Mutations in a minibinder directed at CcmK2

A phenylalanine, set beside a proline in a helix, was the most distinctive residue of the site on CcmK2, a bacterial carboxysome shell protein. The site also included acidic helical residues and a largely nonpolar strand. All structures and effects described here came from computation, not experiment.

Target sequence: MPIAVGMIETLGFPAVVEAADAMVKAARVTLVGYEKIGSGRVTVIVRGDVSEVQASVSAGLDSAKRVAGGEVLSHHIIARPHENLEYVLPIRYTEAVEQFRM

Starting binder sequence: DSEEELEKKGLELIKRTFRKLARMLRRSKRPRARKIIIELAKDFREDVIYIEKKYGIVGFYLYYVNNQ

The two are predicted to dock like this:
Amino acid sequence: MPIAVGMIETLGFPAVVEAADAMVKAARVTLVGYEKIGSGRVTVIVRGDVSEVQASVSAGLDSAKRVAGGEVLSHHIIARPHENLEYVLPIRYTEAVEQFRM
Amino acid sequence: DSEEELEKKGLELIKRTFRKLARMLRRSKRPRARKIIIELAKDFREDVIYIEKKYGIVGFYLYYVNNQ
């Protein structure tokens, strides 16, 4: 399984959707999640081999910045994420949503 | 920009974003990725509805585009 994680956080959905589209088109990465934190901050999360994630994030940043009013707040590449991070990222997102729905 | 121009820009931004999501969904073959794209579209729709009710389309545009 590809182990690297790439993330781009933007202000608003329009920019993050542009980023996500560019990321999956530019490299062999899989969209594995997103997180909406509040105040319009949204992060998209991809996974793949390290080189693919690096190319993906580079393309995503360029595309997100070209959207009218697009603002990239942060980006992160985690080449070898700790095993617990994999559980926190996908599990925390799912559990948080389920907890609020309960 | 005039209020009318800002409204047009806001509507265009919303329309472009949903069109992009639709294209992403048509290209996606993996069930997990398709689910995420659908959830993104749902959350974006809810966000648009909330902001439009509270601030109008001009406010939506300014909220995300014009920071200062």

The 68-residue binder laid its first helix along the target's P14, V17, E18 and D21. Its second helix covered the phenylalanine, F13, and the strand from L31 to Y34, while its third reached the target's loops.

The first design, T17->I, ranked worse than the start. Both side chains in the first helix touched the target's P14 and V17, but the binder's F44 lost P14 and its E39 lost a hydrogen bond to the target's Y34. The bulkier isoleucine may have displaced its neighbours.

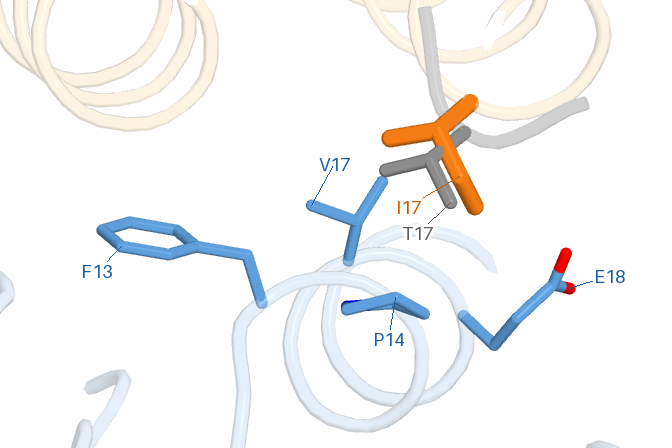
T17->I beside the target's P14 and V17, with the old side chain gray, the new one orange and target residues blue. The close-ups each come from a single predicted structure, whose polar contacts are dashed; the description keeps to bonds found in a majority of the models.

K20->R + D47->E left the ranking about the same. Arginine kept the salt bridges to the target's E18 and D21 but left V17, while glutamate, in the second helix, stayed on the target's F13 without bridging to K36.

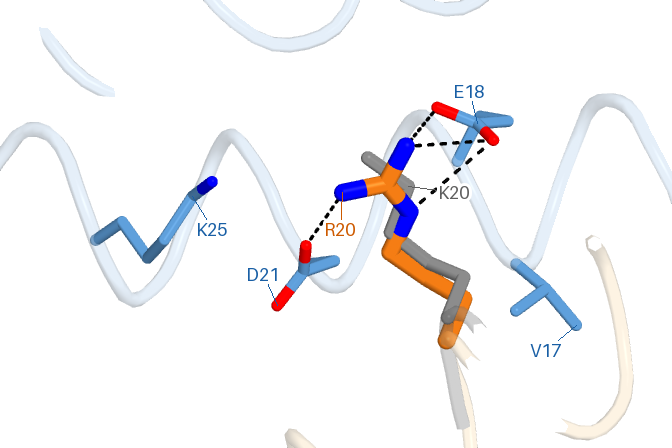
K20->R with the target's V17, E18, D21 and K25.

I37->K + E39->L ranked far worse. In the second helix, I37 had grazed the target's L31 and E39 had lain against Y34. The mutant could not be placed reliably, so no contacts were available to explain the result.

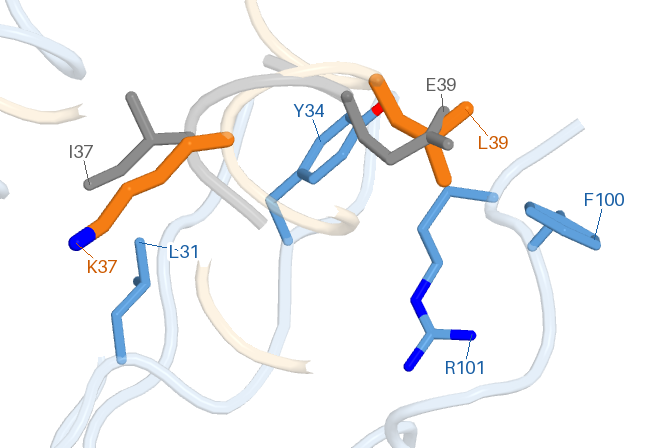
I37->K + E39->L with the target's L31 and Y34.

D47->E alone gave a better predicted binder and became the best design so far. Like aspartate, glutamate touched the target's F13 and paired with K36, so any benefit of its longer reach was not evident in the contacts. The contrast with the earlier pair suggested that K20->R had cancelled the gain.

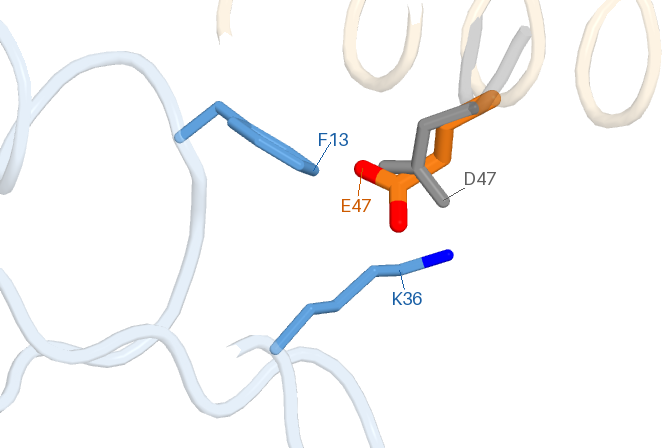
D47->E with the target's F13 and K36.

Added to that design, R30->D + I36->V ranked better and was carried forward. Binder loop residue 30 largely withdrew from the target's T30, while valine covered the target's L31, V32 and G33 as isoleucine had. A smaller side chain may have sat more easily on the strand, but neither mutation was tested alone.

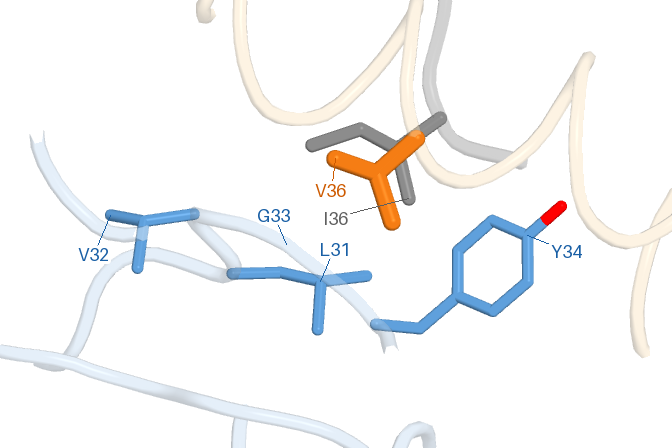
I36->V against the target's L31 to Y34.

With E39->W, the design ranked worse. Tryptophan preserved both the packing and the backbone hydrogen bond with the target's Y34, yet the binder shifted, perhaps to accommodate the large ring.

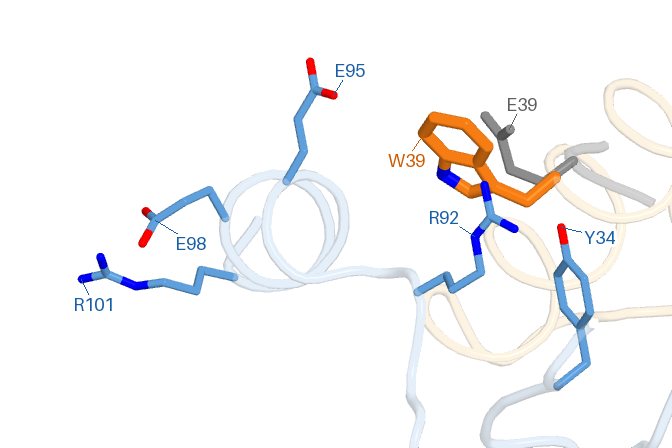
E39->W with the target's Y34, R92, E95, E98 and R101.

L40->I + K42->R produced a better predicted binder, and both second-helix mutations were retained. Isoleucine took over leucine's contacts with the target's F13 and Y34, and residue 42 had no lasting contact in either form. The binder's V36 now reached Y34 while its E39 moved off, suggesting a subtle repacking along the strand.

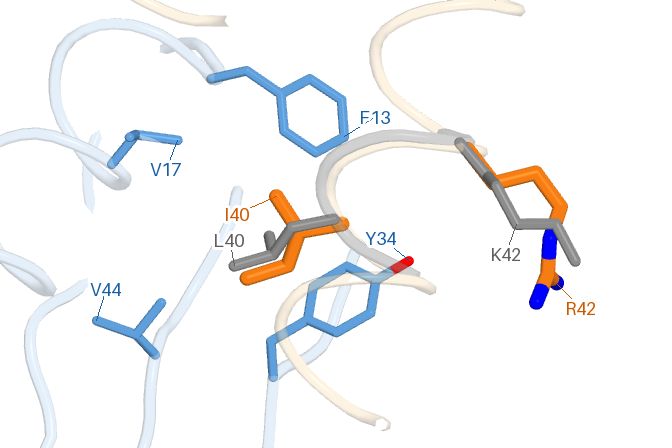
L40->I + K42->R with the target's F13, V17, Y34 and V44.

K20->N + D30->T ranked worse than this new best design. Lysine had rested its hydrocarbon stem on the target's V17 and bridged to E18 and D21, whereas the short, neutral asparagine only hydrogen-bonded to E18. The binder's R23 picked up D21, apparently without compensating, and its residue 30 remained marginal.

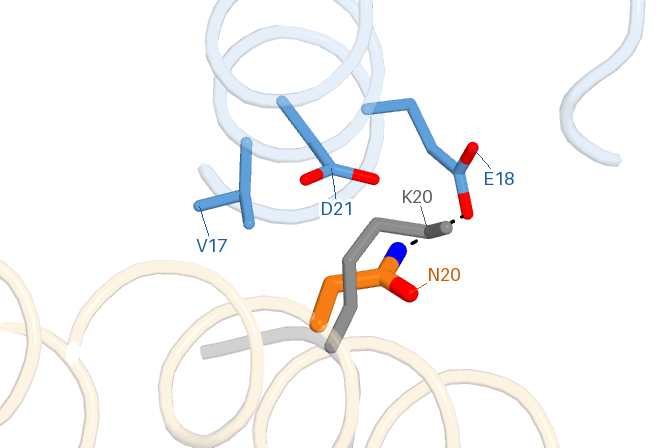
K20->N with the target's V17, E18 and D21.

A poorer predicted binder resulted from E47->K + Y64->W. Tryptophan, in the third helix, added the target's F13 to tyrosine's contacts with G12 and P14, but lysine lost glutamate's hold on F13. A positive charge near the target's K36 may also have been unfavourable.

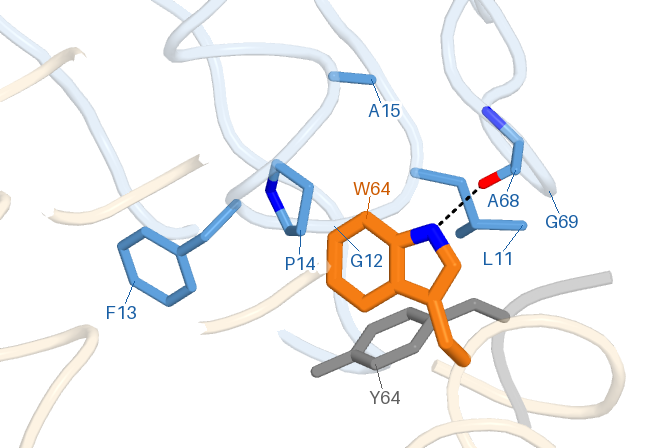
Y64->W with the target's G12, F13 and P14.

R32->M made no clear difference to the ranking and was not kept. Methionine, in the second helix, stayed on the target's V32 and also reached V97, suggesting that arginine's charge was dispensable there.

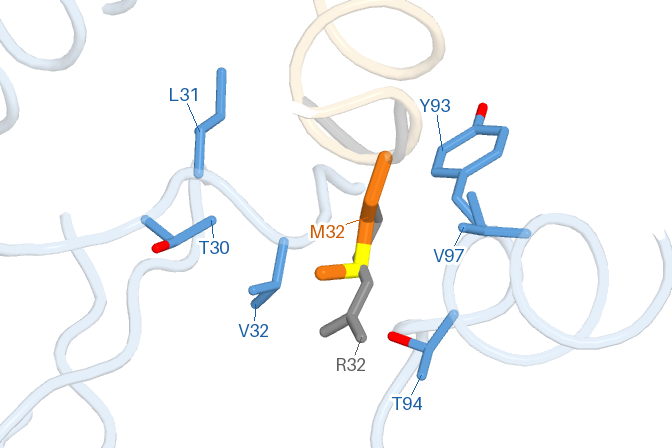
R32->M near the target's V32 and V97, with the old binder laid onto the new pose.

N67->Q ranked level with the best design so far and was set aside. Asparagine in the binder's tail had rested on the target's L11, and glutamine scarcely met it, implying that this contact mattered little.

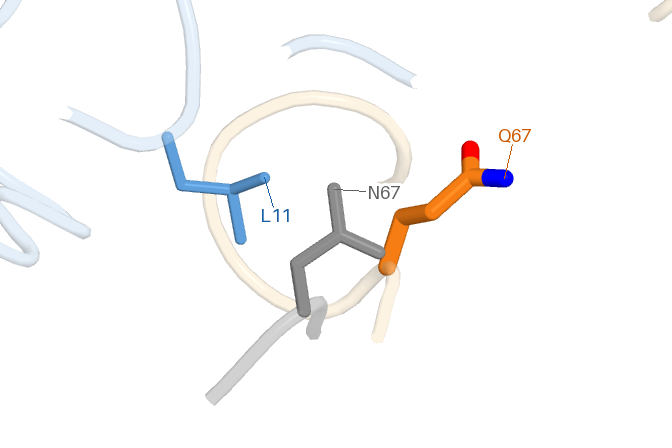
N67->Q beside the target's L11.

The design with I40->L + Y64->F ranked worse. Leucine still touched the target's F13 and Y34, but the earlier arrangement returned, with the binder's E39 on Y34 in place of its V36. Phenylalanine, lacking tyrosine's hydroxyl, kept the target's G12 but exchanged P14 for G40. Either change could have been responsible.

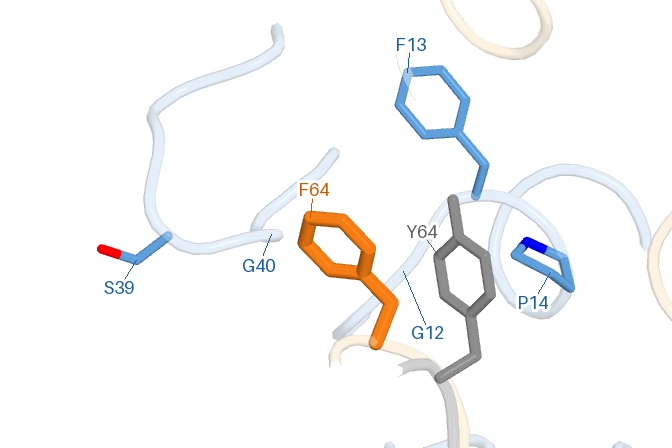
Y64->F with the target's G12, P14 and G40.

K20->H + F44->R was a much poorer predicted binder. Histidine hydrogen-bonded to the target's E18 but formed neither of lysine's salt bridges. Arginine, in the second helix, still touched the target's F13 and P14, but it set a charge where an aromatic ring had met nonpolar surface, probably at a cost.

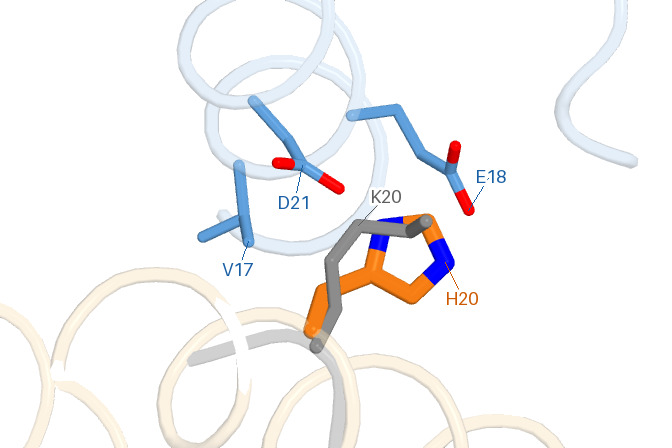
K20->H near the target's V17, E18 and D21, with the old binder laid onto the new pose.

V36->A + Y64->A ranked worse. Alanine at binder position 36 gave up the target's V32 and Y34, and at position 64 it left G12 and P14. The binder gained contacts with the target's T30 and L31, including a backbone hydrogen bond, but these seemingly did not repay the lost packing.

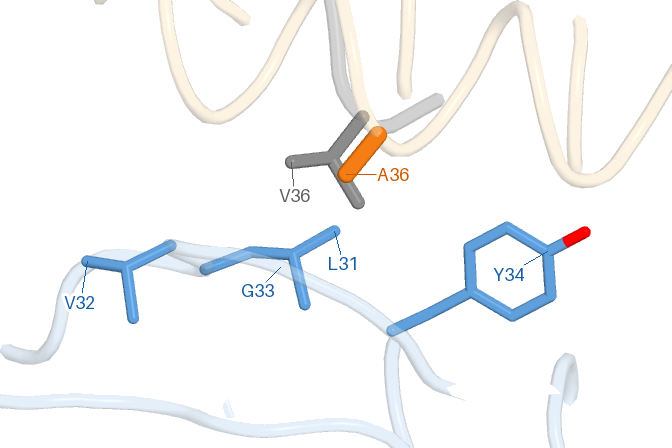
V36->A against the target's L31 to Y34.

For I37->Y + Y64->T, the ranking was far worse. Tyrosine engaged the target's L31 more fully than isoleucine had, while threonine kept P14 but lost G12. Because alanine at binder position 64 had accompanied a smaller decline, bulk at position 37 was a plausible, though unproven, cause.

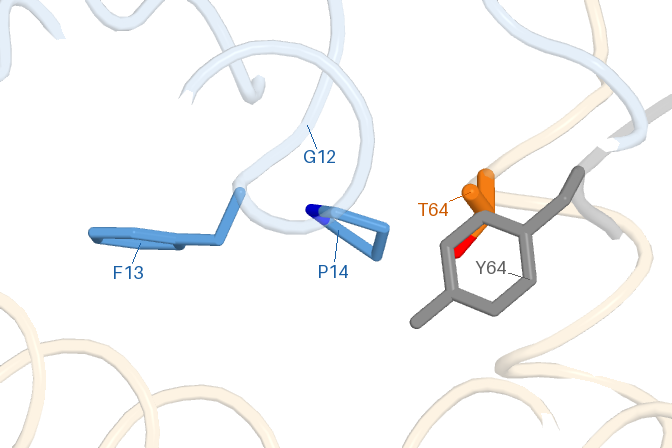
Y64->T with the target's G12, F13 and P14.

R16->M + L21->F gave a much poorer predicted binder. Methionine forfeited arginine's salt bridge to the target's E18. Phenylalanine stayed on the target's V17, but the binder's T17 lost P14 and its V36 lost Y34, as though the larger ring had disturbed the seating of both helices.

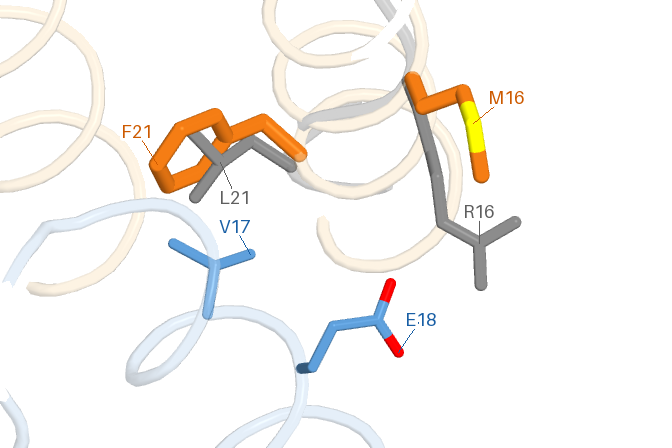
R16->M + L21->F with the target's V17 and E18.

R32->Q + E47->D ranked worse. Glutamine added hydrogen bonds to the backbone of the target's V32 and Y93, and aspartate formed a salt bridge to K36 that glutamate no longer made in the best design so far. These gains did not explain the decline, which did agree with the earlier advantage of glutamate at binder position 47.

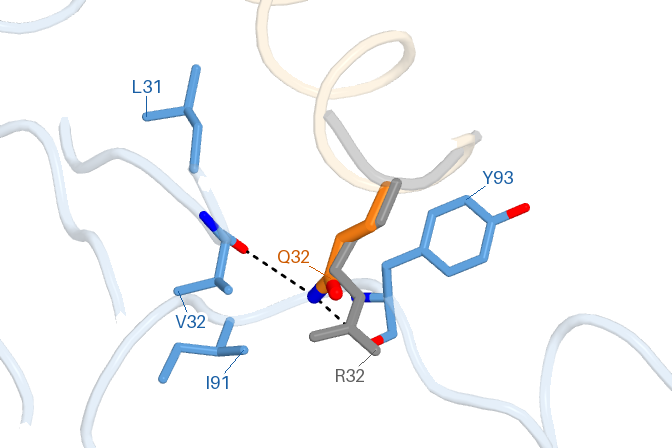
R32->Q near the target's V32 and Y93, with the old binder laid onto the new pose.

The best design overall therefore carried R30->D + I36->V + L40->I + K42->R + D47->E. It ranked far better than the start, and its interface was predicted with confidence.

Final binder sequence: DSEEELEKKGLELIKRTFRKLARMLRRSKDPRARKVIIEIARDFREEVIYIEKKYGIVGFYLYYVNNQ

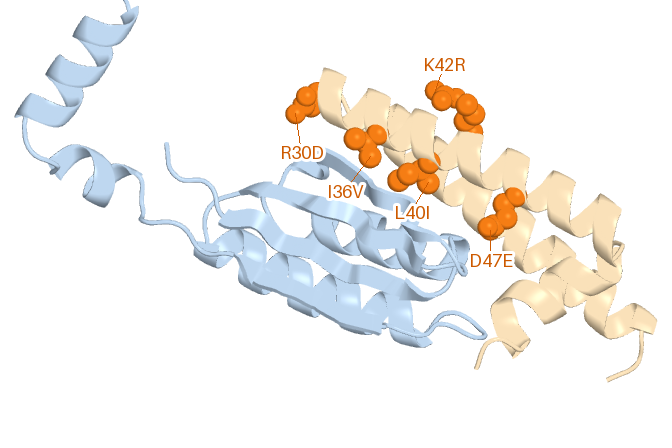
The final complex, with the target pale blue, the binder pale orange and side chains that differ from the start as orange spheres.

The predictions favoured a binder that surrounded the target's F13 and P14 with nonpolar surface, supplied by its I40, F44 and Y64, with glutamate rather than aspartate at position 47. Compact, branched side chains at binder positions 36 and 40 suited the target's strand and Y34. In the binder's first helix, T17, L21 and M24 covered the stretch from the target's P14 to A20, while the long, positive R16, K20 and R27 met the acidic patch of E18 and D21. Binder positions 32 and 67 tolerated some change.

The predictions disfavoured extra bulk at binder positions 17 and 39. Less certainly, since these mutations came in pairs, they argued against neutralising positions 16 or 20, enlarging 21 or 37, truncating 36, replacing Y64, or placing positive charge at 44 or 47. Additional contacts alone were no guarantee of a better predicted binder.